The target was holo-[acyl-carrier-protein] synthase from Salmonella enteritidis PT4, the enzyme that attaches phosphopantetheine to acyl carrier protein. Its sequence was: MAILGLGTDIVEIARIEAVISRSGERLARRVLSDNEWAIWETHQQPVRFLAKRFAVKEAAAKAFGTGIRNGLAFNQFEVFNDELGKPRLRLWGEALTLAEKLGVAHMHVTLADERHYACATVILES

The binder was an antibody Fv with this starting sequence: VH: EVQLVQSGAEVKKPGESLKISCKGSGYIFTSFFIAWVRQMPGKGLEWMGMIDSKDGDTRYSPSFQGQVTISADKSITTAYLQWSSLKASDTAMYYCARVNEENHSILDYWGQGTLVTVSS VL: DIVMTQTPLSSPVTLGQPASISCRSSQSLQNSLKINLLSWLQQRPGQPPRLLIYKASDRASGVPDRFSGSGAGTDFTLKISRVEAEDVGVYYCMQNFQLPYTFGGGTKVEIK

The site on the target comprised a helix bearing Ala38, Glu41 and Thr42, the polar His43–Gln45 loop, a helix bearing Arg53, and the Asn81–Lys86 segment, with Asp113 at its edge. Binder residues carry H: or L: for the heavy or light chain, target residues have no prefix, and numbering is sequential along each chain. All structures and effects on binding were computed, not measured. Each variant was made from the current lead, initially the starting design.

For the H:F33Y and H:E101N variant, predicted affinity stayed level with the starting design. H:Tyr33 hydrogen-bonded to Gln45, where the phenylalanine had only rested. H:Asn101 gained a hydrogen bond to His43 but gave up the glutamate's bond to the Gln44 backbone. Neither change was kept.

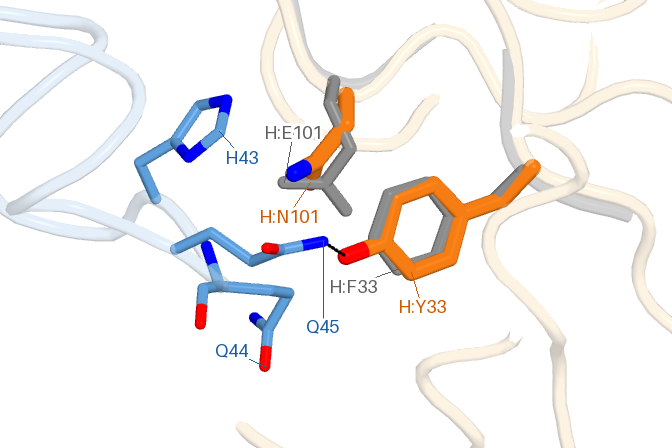
H:E101N and H:F33Y beside His43, Gln44 and Gln45, with old side chains gray, new ones orange and target residues blue. Here and below, any dashes link polar atoms that lie close in one sampled model; the discussion ignores those that don't recur across predictions.

The combination of H:I28K, H:F32Y and H:E101I was flagged as probably looser than the current lead. H:Lys28 lost the isoleucine's backbone hydrogen bond with Leu84, while H:Tyr32 only grazed Leu84 and Gly85. H:Ile101 stayed against His43 and Gln44. Release of CDR-H1 from the Leu84 loop was a plausible cause.

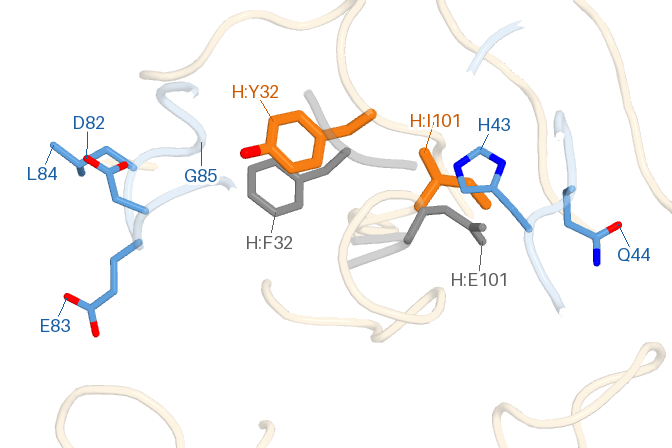
H:E101I and H:F32Y with His43, Gln44, Leu84 and Gly85.

Once H:S31L and H:D52Q were introduced, the modelled binder became neither tighter nor weaker. Hydrogen bonds to the Gly85 backbone and Gln45 gave way to simple packing. A new salt bridge from H:Asp55 to Arg48 may have compensated, and the current lead stood.

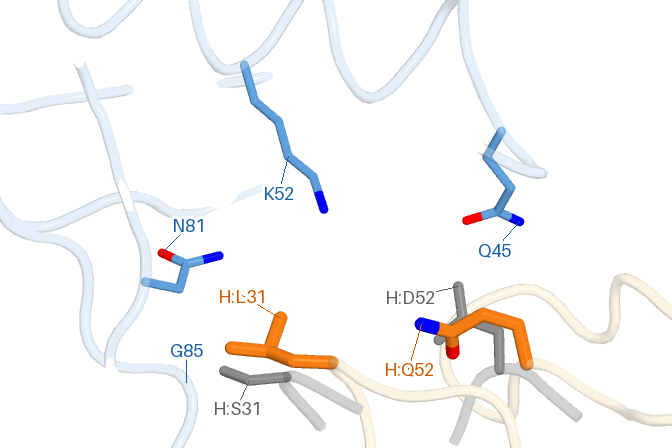
H:S31L and H:D52Q with Gln45 and Gly85.

The H:H104T and L:L37H variant looked like a step backward in the predictions. H:His104 had lain against Ala38 and Ile39, whereas the smaller threonine found no stable contact. Either residue at L:37 only brushed Thr42, so lost cover of the helix seemed the likelier cause.

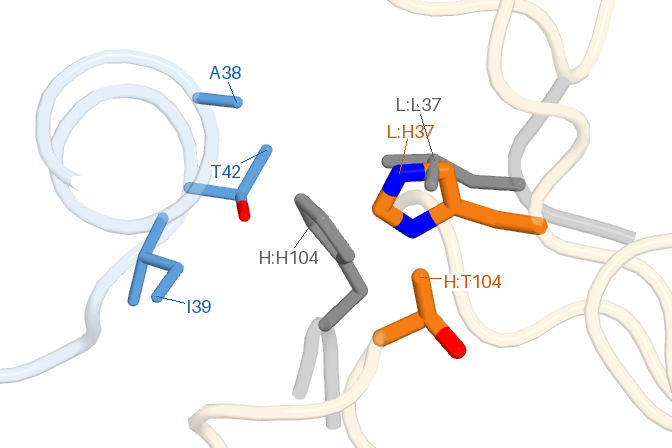
H:H104T and L:L37H with Ala38, Ile39 and Thr42.

After H:F33W and L:L33S, the binder showed a large gain in predicted affinity. The broader ring of H:Trp33 reached Gln44 as well as Gln45. L:Ser33 kept the leucine's contact with Ala38 and added a hydrogen bond to Glu41, whose carboxylate suits a hydroxyl donor. Their contributions were not separated, and both changes entered the current lead.

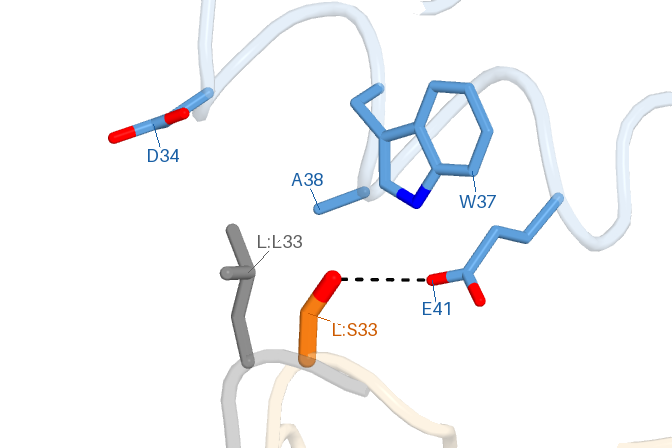
L:L33S with Asp34, Trp37, Ala38 and Glu41.

For the H:I28T, H:E102D and H:H104P variant, computed affinity fell relative to the current lead. H:Thr28 preserved the backbone bond with Leu84, and H:Asp102 the salt bridge with Arg53. However, H:Pro104 no longer reached Ala38, and nearby H:Glu101 let go of Gln44, suggesting a less favorable seating of CDR-H3.

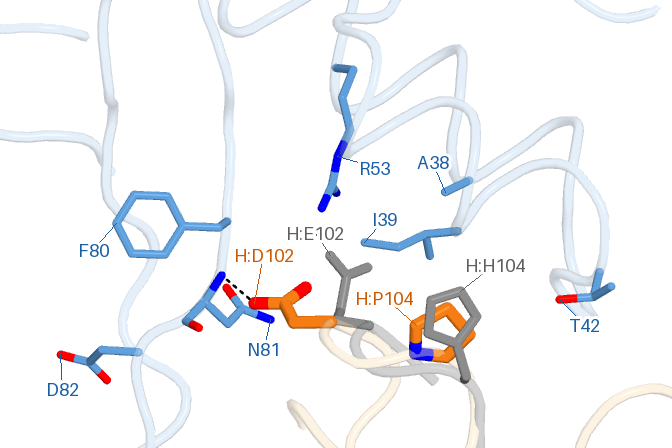
H:E102D and H:H104P with Ala38, Ile39, Arg53 and Asn81.

H:H104P alone was flagged as probably slightly looser than the current lead. Proline retained the histidine's contact with Ile39 but not with Ala38. The mild penalty implied that the accompanying changes had contributed to the preceding variant's loss.

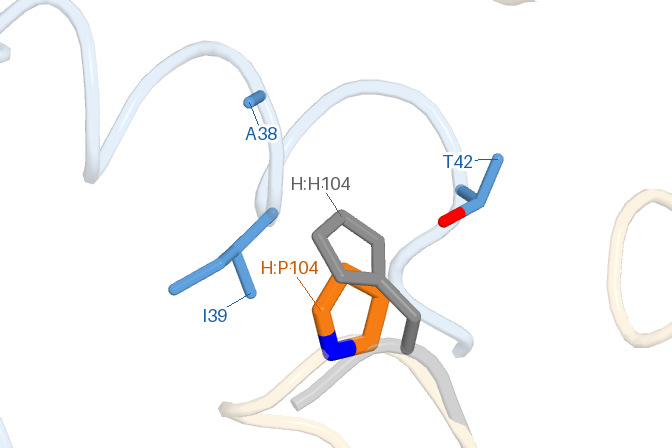
H:H104P with Ala38, Ile39 and Thr42.

Once H:S31Y, H:W33S and H:D55L were introduced, the binder was predicted to be weaker. H:Tyr31 lost the hydrogen bond to Gly85, and H:Ser33 replaced none of the tryptophan's contact with Gln44 and Gln45. H:Leu55 traded a bond to Gln45 for contacts with Arg48, Glu114 and Arg115, which apparently did not offset these losses.

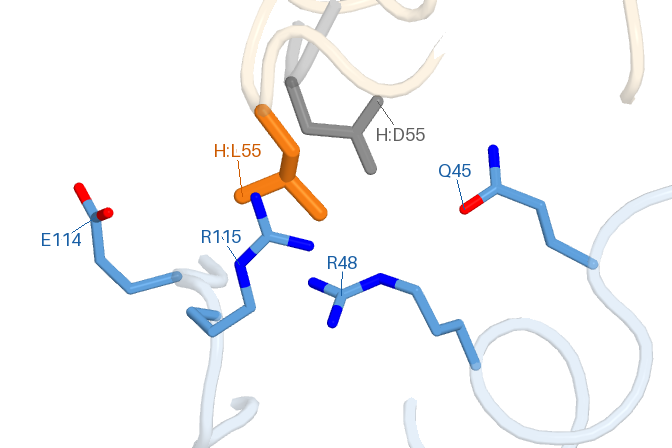
H:D55L with Gln45, Arg48, Glu114 and Arg115.

The H:S31N, L:S33I and L:F97S variant looked like a large step backward in modelled binding. H:Asn31 still bonded to Gly85, and L:97 remained marginal to Thr42. L:Ile33, lacking a hydroxyl, lost the bond to Glu41, while H:Asp57 lost its bond to Gln45. These contacts did not fully explain the size of the drop.

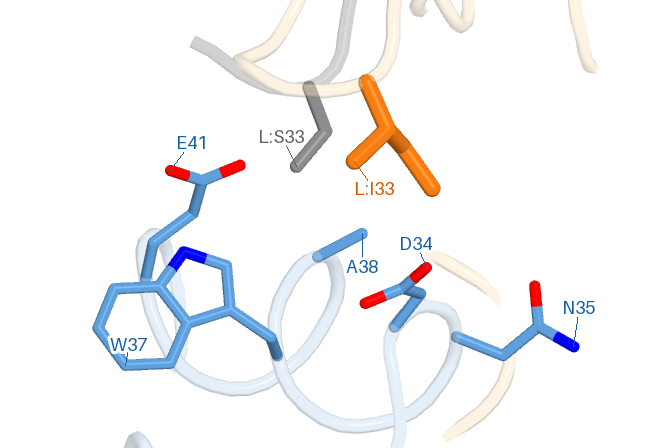
L:S33I with Asp34, Ala38 and Glu41.

After H:D52Y, H:S105N and L:A60F, the binder showed a slight gain in computed affinity. H:Tyr52 leaned against Gln45 in place of the aspartate's hydrogen bond. H:Asn105 bonded to Thr42, which the shorter serine had not engaged, and L:Phe60 just skimmed Glu83. All three were carried into the current lead.

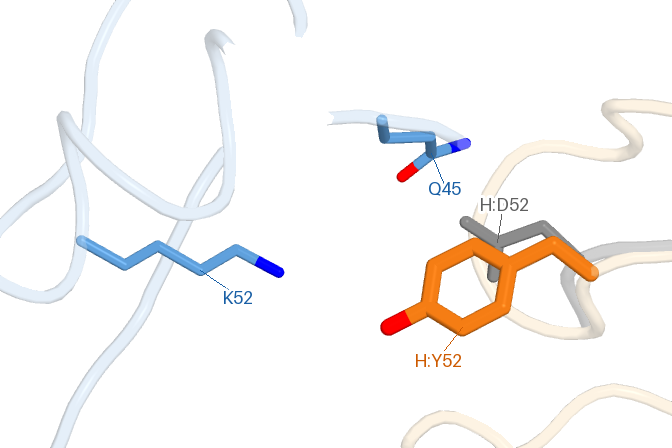
H:D52Y with Gln45 and Lys52.

For the H:M50S, H:E102Y and L:N31Y variant, predicted affinity fell sharply. H:Tyr102 stayed beside Asn81 but forfeited the Arg53 salt bridge, and H:Ser50 lost a faint contact with Gln44. L:Tyr31 bonded to the backbone of Glu41 instead of Ala38. The added rings may have shifted the binder, since H:Ser31 also left Gly85.

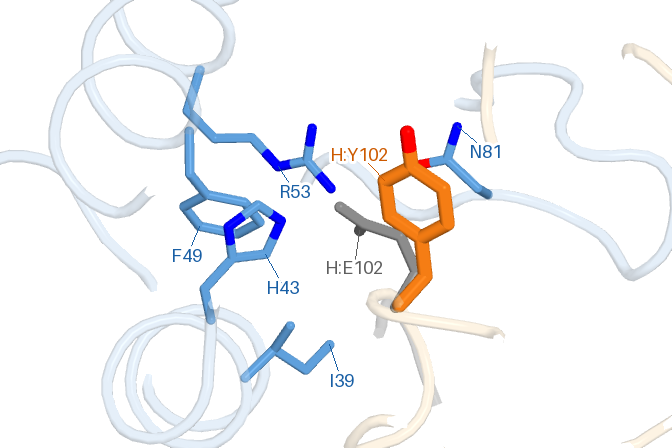
H:E102Y with Phe49, Arg53 and Asn81.

L:F97L was flagged as probably indistinguishable from the current lead and was not kept. Both side chains only grazed Thr42, suggesting that an aromatic ring was unnecessary there.

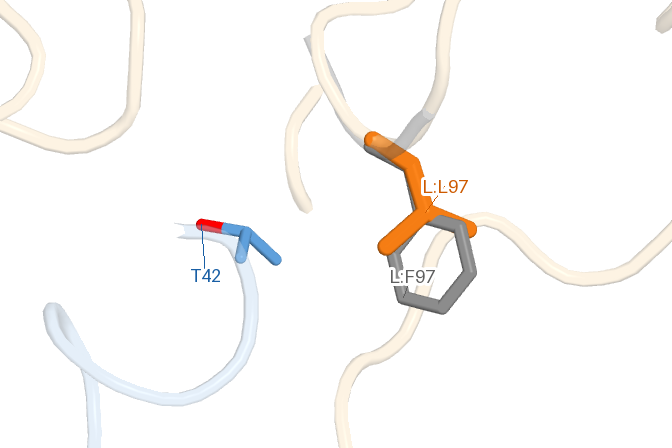
L:F97L with Thr42.

Once H:G26W, H:R59P and H:E102W were introduced, the modelled binder became far weaker. H:Trp26, like the glycine, scarcely met Leu84. H:Pro59, which cannot donate hydrogen bonds, lost the arginine's hold on the side chain and backbone of Gln44. H:Trp102 lay against Arg53 without pairing with its charge. Either polar loss could have mattered.

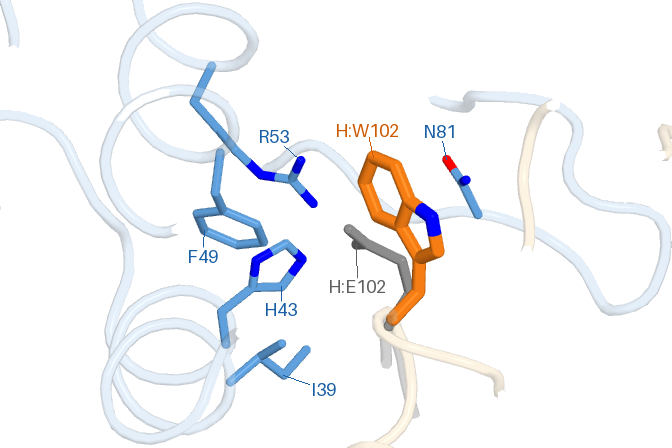
H:E102W with Phe49, Arg53 and Asn81.

The H:Y27V, H:F32W and H:D57N variant looked like a major setback in the predictions. Neither the smaller H:Val27 nor the bulkier H:Trp32 held on to Leu84, and the hydrogen bonds from H:Ile28 and H:Ser31 to that segment disappeared. H:Asn57 also lost the bond to Gln45. CDR-H1 appeared to depend on a close steric fit.

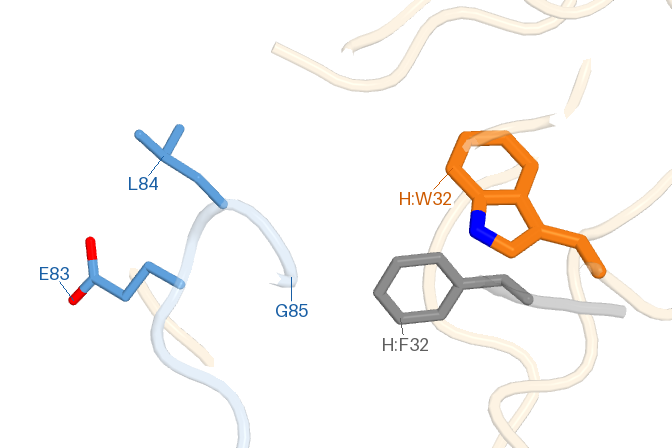
H:F32W with Glu83, Leu84 and Gly85.

After H:H104L and L:S33L, the binder showed parity in predicted affinity with the current lead, which was retained. H:Leu104 covered Ala38 and Ile39 as histidine had. L:Leu33 exchanged the Glu41 hydrogen bond for contact with Asp34, so that bond was either a modest contributor or compensated here.

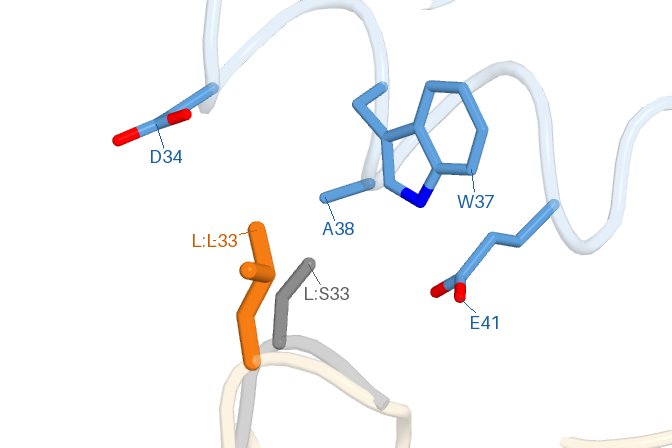
L:S33L with Asp34, Ala38 and Glu41.

For the H:Y52D, H:E101I and L:S33L variant, computed affinity fell. H:Asp52 recovered its bond to Gln45, but L:Leu33 again dropped the bond to Glu41. H:Ile101 touched His43 and Gln44 without the glutamate's hydrogen bonds, consistent with this loop preferring a polar partner.

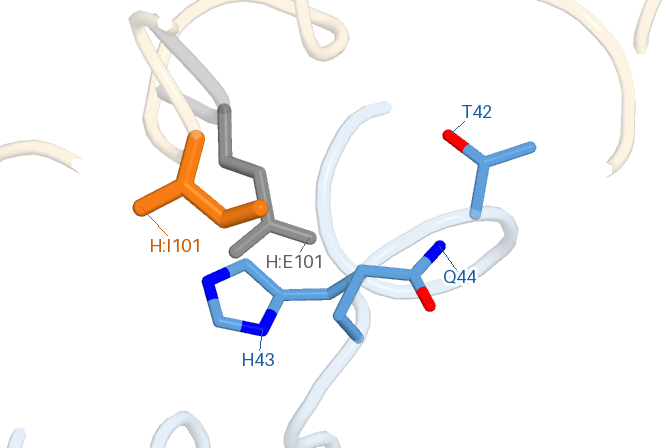
H:E101I with Thr42, His43 and Gln44.

The pairing of H:Y27I and L:L37H was flagged as probably a little looser than the current lead. H:Ile27 hardly reached Leu84, where the tyrosine had rested, while L:His37 met Thr42 as leucine had. The missing ring at H:27 may have accounted for the difference.

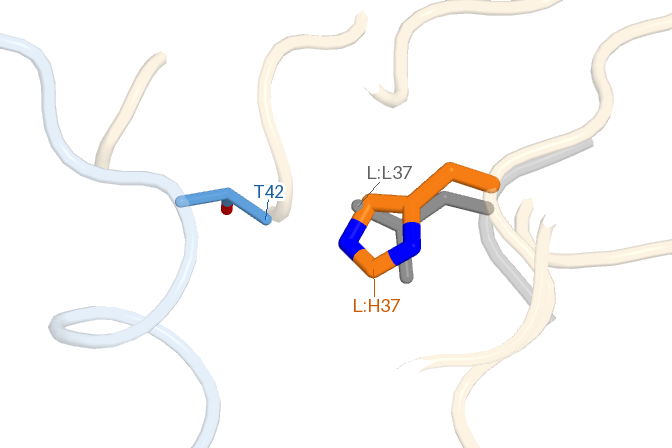
L:L37H with Thr42.

Once L:N31T was introduced, the binder became slightly tighter in the predictions. Asparagine had bonded to the Ala38 backbone, whereas threonine bonded to Glu41, and L:Ser33 added a backbone hydrogen bond to the same residue. Gathering donors around this acid probably helped, and the variant became the current lead.

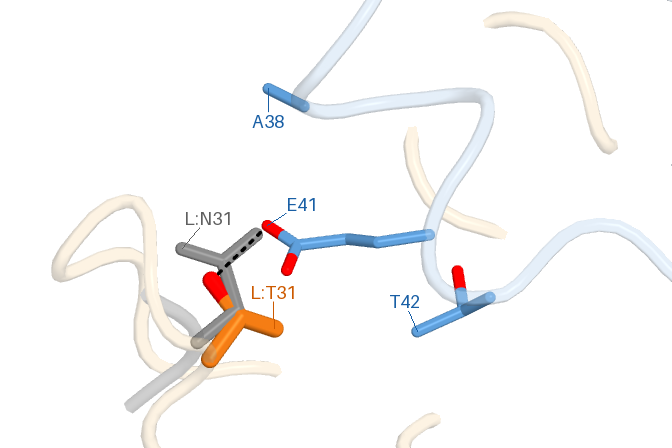
L:N31T with Ala38, Glu41 and Thr42.

The H:E102L, L:S32R and L:I35Y variant looked like a wash in modelled binding and was not kept. H:Leu102 lost the Arg53 salt bridge but settled against Phe49. L:Arg32 replaced a hydrogen bond to Glu41 with salt bridges to Glu25 and Glu41, though near the like-charged Arg29. L:Tyr35 made fuller contact with Ala38. Gains and losses may have cancelled.

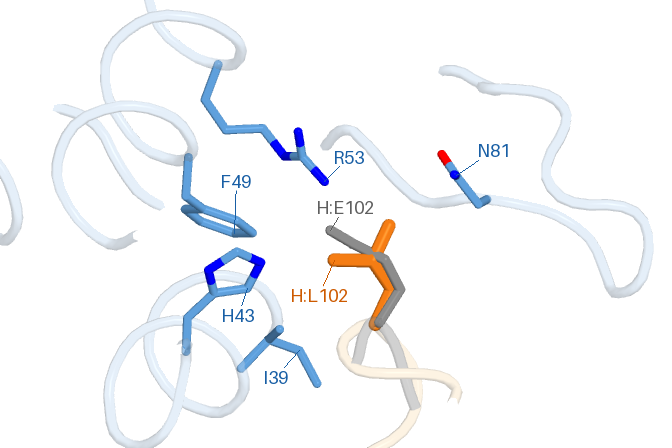
H:E102L with Phe49, Arg53 and Asn81.

The best design overall carried H:F33W, H:D52Y, H:S105N, L:N31T, L:L33S and L:A60F. It had a confidently modelled interface and was predicted to bind far better than the start. Its sequence was: VH: EVQLVQSGAEVKKPGESLKISCKGSGYIFTSFWIAWVRQMPGKGLEWMGMIYSKDGDTRYSPSFQGQVTISADKSITTAYLQWSSLKASDTAMYYCARVNEENHNILDYWGQGTLVTVSS VL: DIVMTQTPLSSPVTLGQPASISCRSSQSLQTSSKINLLSWLQQRPGQPPRLLIYKASDRFSGVPDRFSGSGAGTDFTLKISRVEAEDVGVYYCMQNFQLPYTFGGGTKVEIK

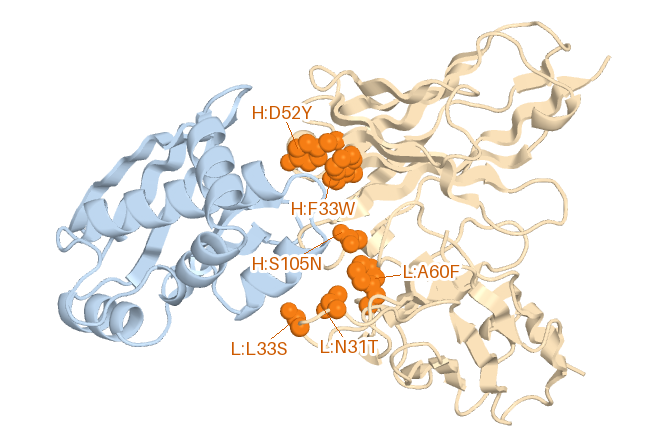
The final complex, with the target pale blue, the binder pale orange and side chains differing from the start as orange spheres.

Overall, the predictions favored surrounding the His43–Gln45 loop with aromatic surfaces at H:33 and H:52 and hydrogen-bonding side chains at H:55, H:57, H:59 and H:101. Along the preceding helix, they favored small hydroxyl residues at L:31 to L:33 for Glu41, asparagine at H:105 for Thr42, and histidine or leucine at H:104 to span Ala38 and Ile39. Leu84 and Gly85 were best served by H:Tyr27 and H:Phe32, with the H:Ile28 backbone bond intact. An acid at H:102 complemented Arg53, although leucine was tolerated alongside light-chain changes. Mostly on evidence from combined changes, the predictions disfavored large aromatics at H:102, larger rings at H:32, isoleucine at H:101, proline at H:59, and smaller side chains at H:27, H:33 or H:104.